A lone tryptophan stands on one helix of the target, a Fis family transcriptional regulator from Pseudidiomarina atlantica. Together with small hydrophobic and charged residues on the helical surface, and a strand near the end of the chain, it formed the site for a 94-residue minibinder. All structures and binding effects described here were computed, and none was measured.

The target sequence was: MANKNQYVGSSVDDLLKETGELAEVNAVALKRVIAWKIEQKMNAEHLSKTKMAALMRTSRSALDRLLDPTNTSVTLHTLDNAARALGKSLRIELA

The starting binder was: SVLLRALVDDGLVVVEAVSPDGRSYRAILEPNPDGGPPTLDDFLFALKYALAILETMRERAERRGDTRRARNIQALIREAEAQIRAVERRIAAQ

The predicted pose of the binder on its target:
Amino acid sequence: MANKNQYVGSSVDDLLKETGELAEVNAVALKRVIAWKIEQKMNAEHLSKTKMAALMRTSRSALDRLLDPTNTSVTLHTLDNAARALGKSLRIELA
Amino acid sequence: SVLLRALVDDGLVVVEAVSPDGRSYRAILEPNPDGGPPTLDDFLFALKYALAILETMRERAERRGDTRRARNIQALIREAEAQIRAVERRIAAQ
Repeated sequence: MANKNQYVGSSVDDLLKETGELAEVNAVALKRVIAWKIEQKMNAEHLSKTKMAALMRTSRSALDRLLDPTNTSVTLHTLDNAARALGKSLRIELA
Repeated sequence: SVLLRALVDDGLVVVEAVSPDGRSYRAILEPNPDGGPPTLDDFLFALKYALAILETMRERAERRGDTRRARNIQALIREAEAQIRAVERRIAAQ
């Protein structure tokens, strides 16, 4: 049975109506939540950055950039690799 | 108008915005094929994503000096944080 939860909808819409900035906000937010979940996985499974980068099929430096809260320059490739390591797949659509 | 929606449906985490001209932007995190029905952990992930969106929006409003907007977003952040705590308590009780 599908479980549909909607918790941020119309209130956030009212705040965004005048800016047109959602795509940029979403990219920053996506990087942050993926980084948070990767850190949670590393902590829970006692994985070093070296091991985590290997699981993601990426370099240690790419992982460092993902985890760095001050860095806004993260590639879609790195985000996709991180999502796959979390048991998810990333899809971005423009409709 | 921009409509922001975040939902978990069959483990799918979707954040969608629709602009006044009808264009939409989505970031979709899909479970791998054997994911099963959505869990409390999936719902927590969706709430954390929504929180990250709100915090990014508040930071941008603060940088522009738009204190009214930042204050309004902060109220939404508090709501999201309360929902997160409620879900975390449910997870801990399992």

In the starting model, the binder's third strand paired with the target's strand from Ser89 to Ala95, while its first helix lay against the target's helical surface from Glu21 to Lys37. Each trial made substitutions in the binder and was compared with the working design, the best found up to that point.

The first trial combined V15I, in the second strand, with P38L, in a loop, and predicted binding was weaker. Neither original residue had a stable contact with the target, and the variant could not be placed reliably, so the contacts offered no explanation.

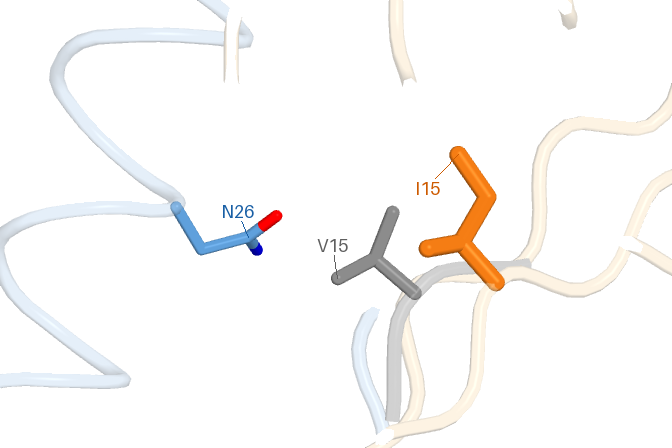
V15I near target Asn26, with the old side chain in gray, the new one in orange and the target in blue. These views use one predicted model apiece and draw its polar contacts as dashes; the description keeps to bonds found in a majority of the models.

Next, I53L in the first helix was predicted to bind worse. Ile53 had rested against target Val25 and Ala29, whereas the leucine variant had no dependable pose. Leucine keeps the size and hydrophobicity but moves the branch point, which may have mattered in these surroundings.

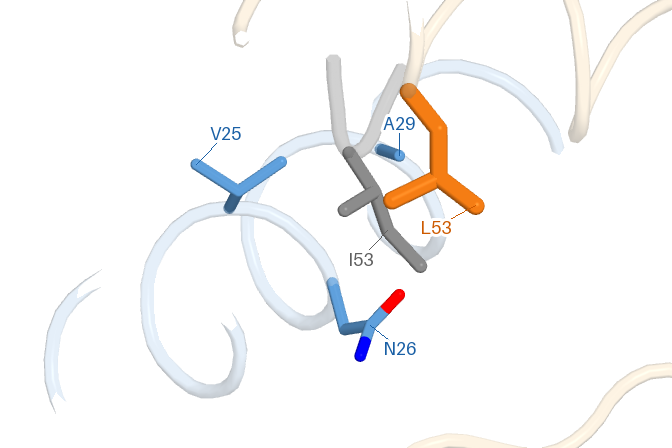
I53L with target Val25, Asn26 and Ala29.

A50D, also in the first helix, left predicted affinity about the same. Ala50 had only grazed target Val8, and although the pose moved, the aspartate found no lasting partner. The position appeared peripheral enough to accept a charge.

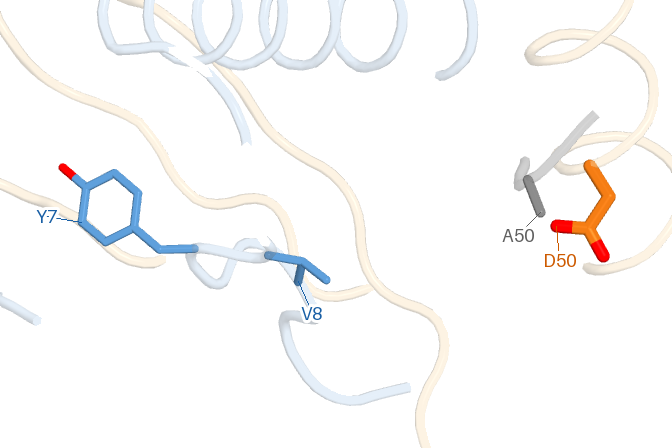
A50D with target Tyr7 and Val8.

With L44E, K48R and I53L together in the first helix, predicted affinity increased, and this became the working design. In an altered pose, Glu44 reached target Trp36, which Leu44 had not held, and Arg48 kept the lysine's contact with the same ring. Long polar side chains can lay their methylene groups on an indole while leaving their charges exposed. Leu53 touched target Asn26 as well as Val25 and Ala29. Since I53L alone had been expected to hurt, either its companions outweighed it or its effect depended on them.

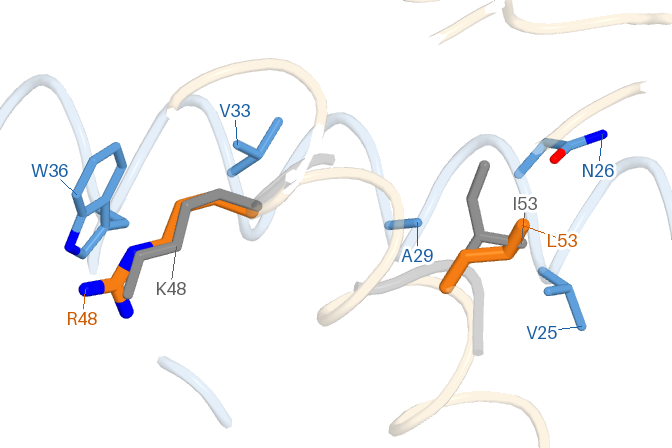
I53L and K48R with target Val25, Asn26, Ala29, Val33 and Trp36.

Pairing Y49M with R60K in that helix made predicted binding much weaker, leaving no reliable pose. Tyr49 had hydrogen-bonded to target Asn26 and covered Ala29, Leu30 and Val33, while Arg60 had formed salt bridges with target Glu21 and Glu24. Methionine lacks the ring and hydroxyl, and lysine keeps the charge but offers fewer hydrogen bonds. Either change could have been responsible.

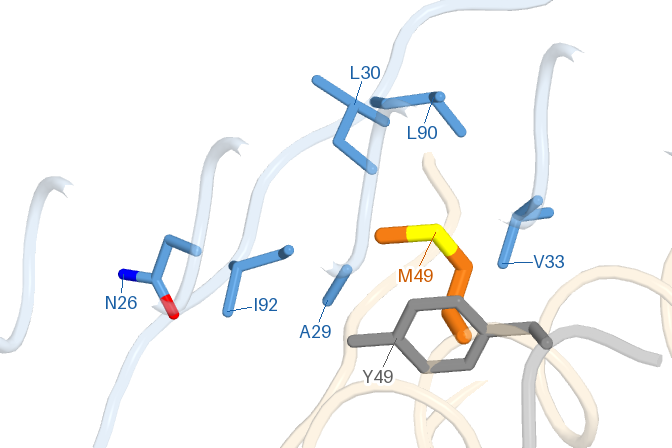
Y49M with target Asn26, Ala29, Leu30, Val33, Leu90 and Ile92.

The combination of E30Q, P31L and R48D was expected to hurt. In the third strand, neutral Gln30 kept the backbone bond to target Ser89 but gave up the salt bridge to Arg91, while Leu31 gained a backbone bond to target Lys88. Asp48 stayed against target Trp36 and paired with Lys37, and in the shifted pose binder Asp41 exchanged that lysine for Lys88. The new interactions apparently did not offset the losses.

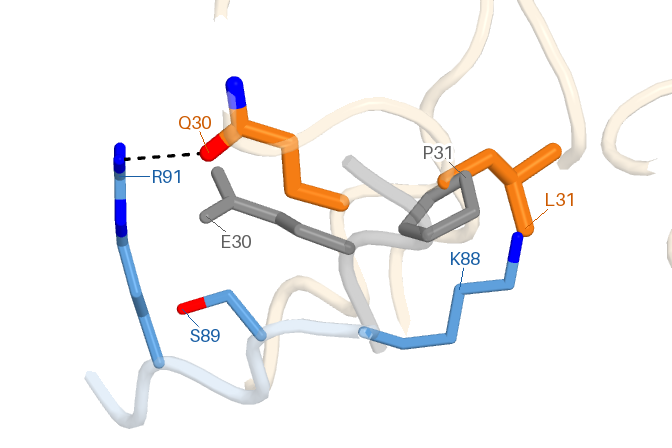
E30Q and P31L with target Lys88, Ser89 and Arg91, the old binder overlaid on the new pose.

S24A, in the third strand, was predicted to bind better and was carried forward. Both residues bonded to target Ala95 through the backbone, so the hydroxyl was not needed for that pairing. Binder Ile28 gained contact with target Arg91 and binder Arg23 left target Leu94, but these changes did not clearly explain the improvement.

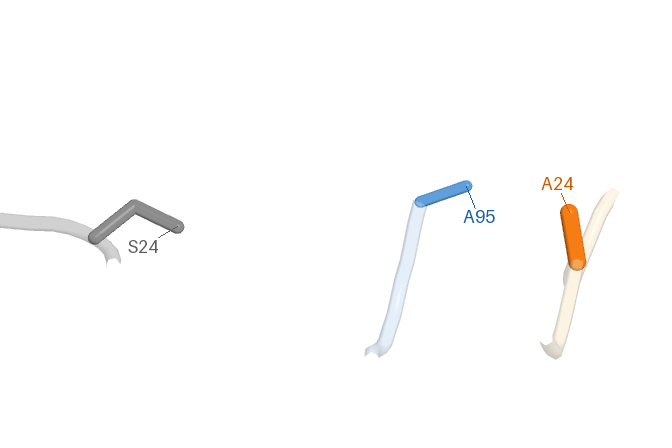
S24A with target Ala95, the old binder overlaid on the new pose.

Predicted affinity decreased sharply with D41T in the first helix. Asp41 had formed salt bridges with target Lys37 and Lys88, whereas threonine only brushed Lys37. The pose moved and binder Met57 reached target Leu15 and Leu16, but removing an acid from between the lysines probably cost more.

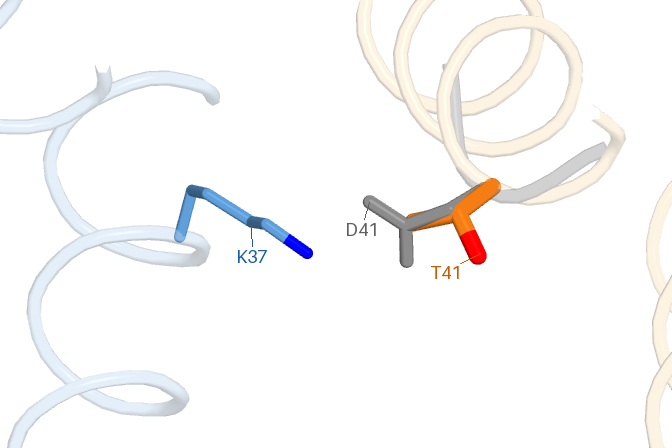
D41T with target Lys37, the old binder overlaid on the new pose.

F45D, one turn along, was also predicted to bind much worse, and the complex could no longer be modelled with confidence. Phe45 had lain against target Val33, Lys37, Lys88 and Leu90, linking the target's helix and strand. Despite the nearby lysines, this spot seemed to need hydrophobic bulk, which a short, charged aspartate cannot supply.

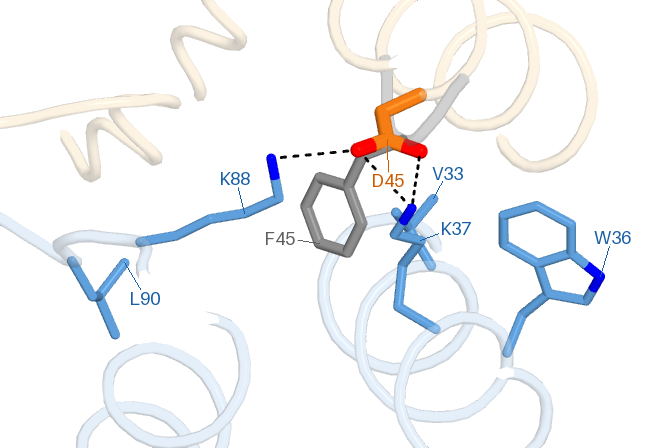
F45D with target Val33, Trp36, Lys37, Lys88 and Leu90.

Farther along the helix, E55F was expected to hurt considerably. Glu55 had made only a glancing contact with target Arg32, and phenylalanine made no persistent one. Such small differences did not explain the result, although exposing a hydrophobic ring in place of a charge may have contributed.

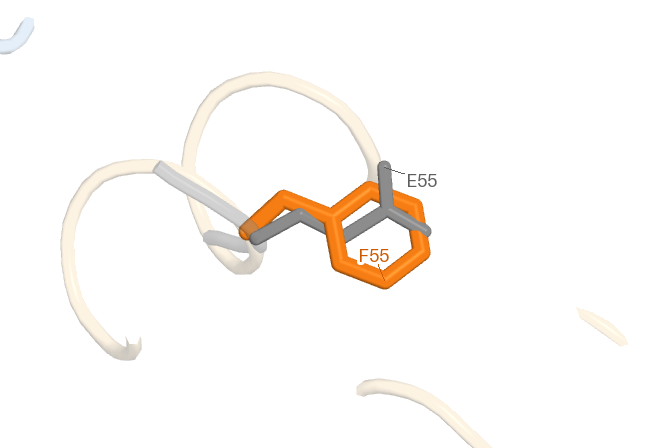
E55F, the old binder overlaid on the new pose, with no target residue close enough to draw.

Predicted binding was stronger with T56V and I73L, and both entered the working design. In the first helix, Val56 kept the threonine's contacts with target Val25 and Val28 and added Ala29, which binder Tyr49 released. Exchanging a hydroxyl for a methyl plausibly suited this nonpolar patch. Position 73, in the second helix, had no regular target contact either way, but an indirect contribution could not be excluded.

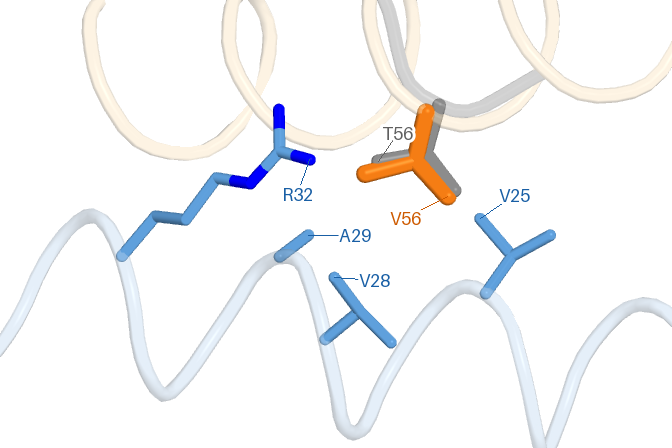
T56V with target Val25, Val28, Ala29 and Arg32.

A trial of E30S, P31V and A52V gave much weaker predicted binding. Ser30 retained the backbone bond to target Ser89, Val31 skimmed target Gly87 and Lys88, and Val52 extended from target Ala29 to Arg32. The pose shifted, separating binder Leu29 and Asp41 from target Lys88 and binder Phe45 from target Leu90. Those losses may have outweighed the added contacts.

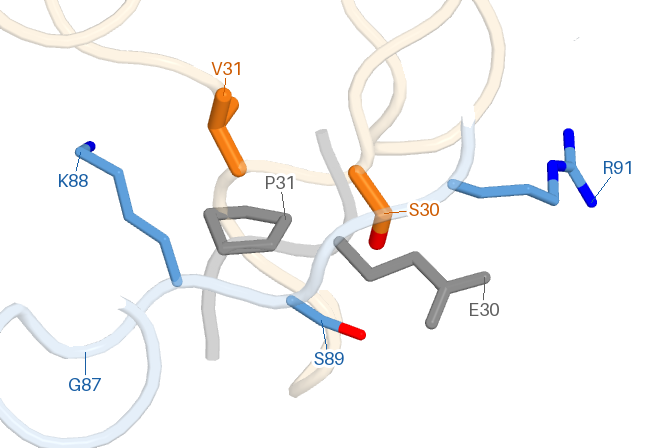
E30S and P31V with target Gly87, Lys88, Ser89 and Arg91.

A75E was expected to make little difference. Neither side chain at this position in the second helix engaged the target, consistent with a surface that tolerates charge.

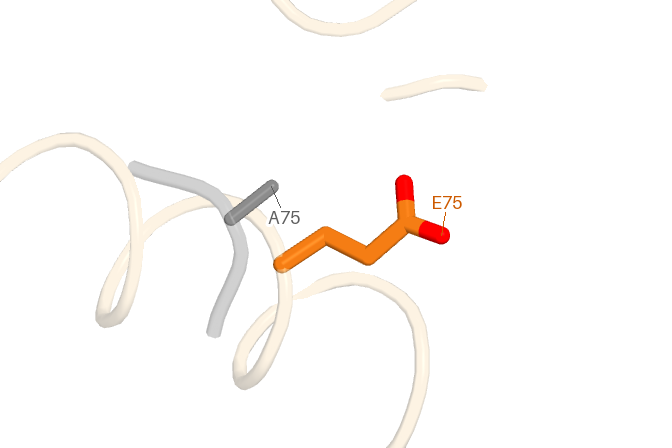
A75E, with no target residue close enough to draw.

When I28Q was combined with A52I, predicted affinity decreased. Gln28 preserved the backbone bond to target Arg91 and hydrogen-bonded to Glu93, but lacked the isoleucine's nonpolar contact with both. Ile52 reached target Arg32 and Val33 in addition to Ala29. Meanwhile binder Ala24 lost its bond to target Ala95 and binder Leu53 left target Ile92, suggesting that extra bulk or poorer strand packing had loosened the fit.

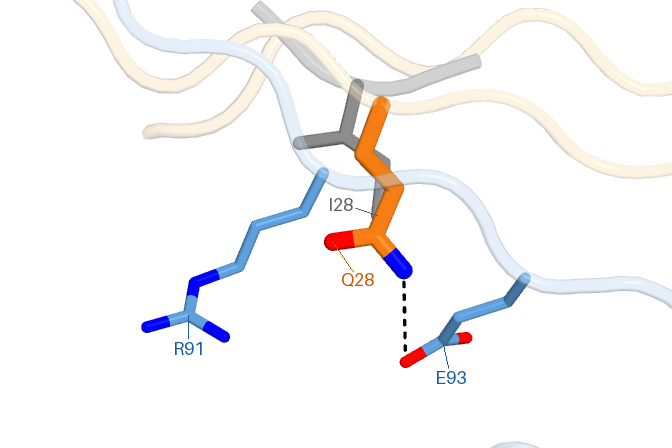
I28Q with target Arg91 and Glu93.

R26L with R48V was predicted to bind far worse. In the third strand, Leu26 kept the backbone bond to target Glu93 but could not replace the arginine's salt bridge. Val48 touched target Val33 as well as Trp36, yet the pose changed and binder Phe45 and Tyr49 both left target Leu90. The lost charge pair and the displaced rings were both plausible causes.

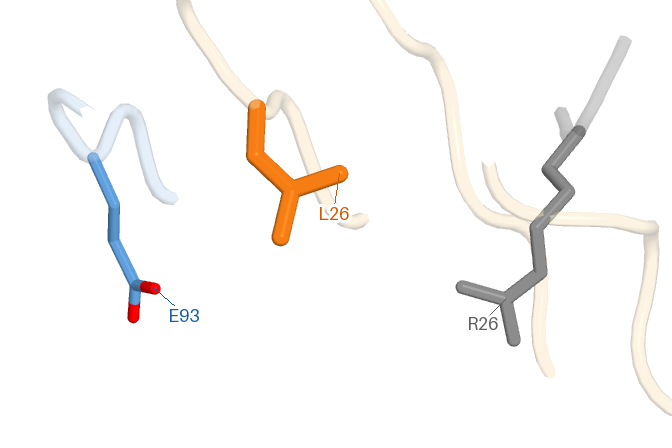
R26L with target Glu93, the old binder overlaid on the new pose.

Together, I28V and A52G greatly decreased predicted affinity. Val28 still touched target Glu93 but lost both the backbone bond and the side-chain contact to Arg91, and Gly52 scarcely reached target Ala29. Both substitutions removed nonpolar surface, and glycine also tends to destabilize helices, so either may have done the damage.

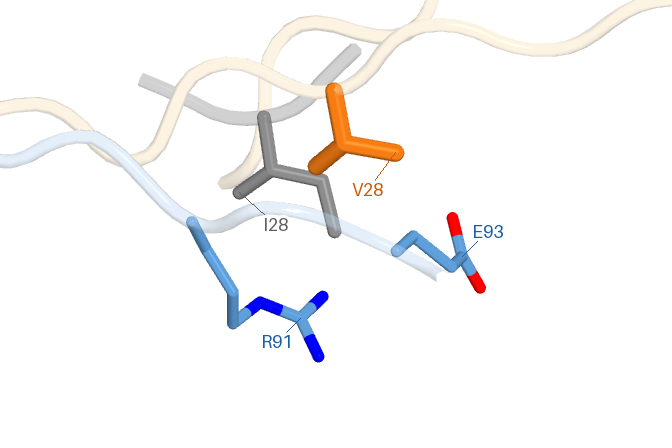
I28V with target Arg91 and Glu93.

The set A27W, Y49T and R64L was expected to hurt greatly. Trp27, in the third strand, gained contact with target Ile92, but binder Ala24 lost its backbone bond to target Ala95. Thr49 stayed against target Val33 and Leu90 without the tyrosine's hydrogen bond to Asn26, and Leu64, in the first helix, gave up a salt bridge to target Glu21. The added ring apparently could not compensate.

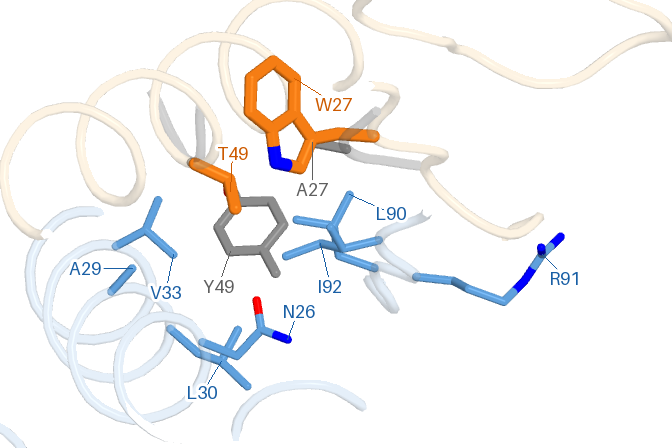
Y49T and A27W with target Asn26, Val33, Leu90, Arg91 and Ile92.

Predicted binding was again much weaker with E30S and D41W. Ser30 maintained its backbone pairing with target Ser89, but Trp41 merely grazed target Lys37, losing the salt bridges to Lys37 and Lys88. As the pose moved, binder Phe45 and Tyr49 left target Leu90. This agreed with D41T in suggesting a preference for the acid, although E30S may have contributed.

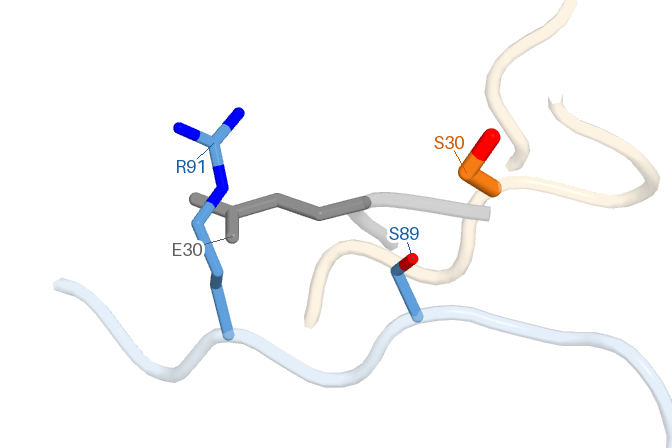
E30S with target Ser89 and Arg91.

D9E and L12K, in the first and second strands, were expected to help and were retained. Position 9 remained without a steady partner, and Lys12 placed a positive charge near target Arg91, ordinarily an unfavorable arrangement. Binder Tyr49 gained a hydrogen bond to the backbone of target Ile92, while binder Asp41 lost its bridge to target Lys88 and binder Leu53 left target Val25. The contacts gave no clear reason for the gain.

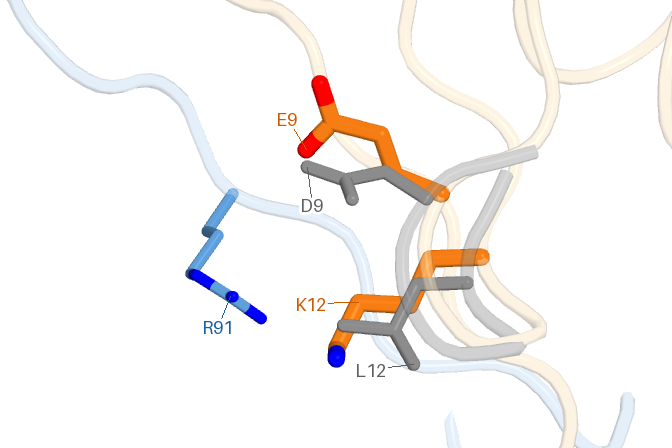
L12K and D9E with target Arg91.

This was the best design overall, carrying D9E, L12K, S24A, L44E, K48R, I53L, T56V and I73L. It had a confidently modelled interface and was predicted to bind far better than the starting binder.

Its sequence was: SVLLRALVEDGKVVVEAVSPDGRAYRAILEPNPDGGPPTLDDFEFALRYALALLEVMRERAERRGDTRRARNLQALIREAEAQIRAVERRIAAQ

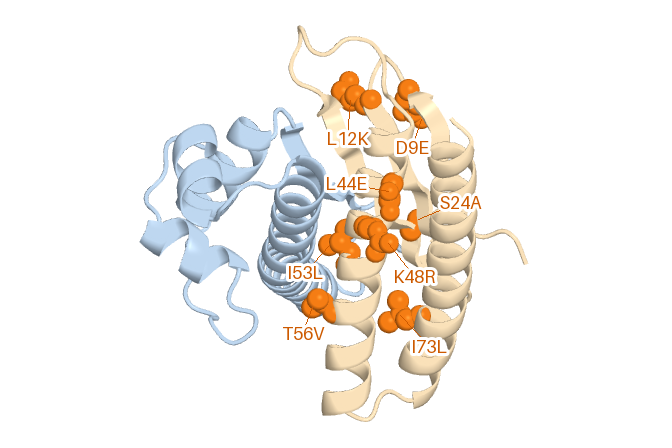
The final complex, with the target in pale blue, the binder in pale orange and the side chains that differ from the start as orange spheres.

Taken together, the predictions favored a binder that paired with the target's strand and covered the adjoining helix. Binder positions 24, 26, 28 and 30 supplied backbone bonds to target Ala95, Glu93, Arg91 and Ser89. The favored side chains there were alanine at 24, arginine at 26 to pair with target Glu93, isoleucine at 28 for nonpolar contact, and glutamate at 30 beside target Arg91.

On the binder's helix, the predictions favored an aromatic core, with Phe45 against target Val33 and Leu90 and Tyr49 adding hydrogen bonds to target Asn26 and Ile92. Small Ala52 and aliphatic Leu53 and Val56 covered the patch around target Ala29, and the long side chains of Glu44 and Arg48 lay on target Trp36. At the margins, binder Asp42, Glu59 and Arg60 complemented target Lys88, Arg32 and Glu24. Asp41 was also favored, although its salt bridges did not persist in the final model.

The clearest things to avoid, each tested alone, were aspartate at binder position 45, threonine at 41 and phenylalanine at 55. The predictions also disfavored replacing Tyr49, resizing Ala52 or removing the charges at 26 and 30, but those changes were only tried in combination, so their individual costs remained uncertain.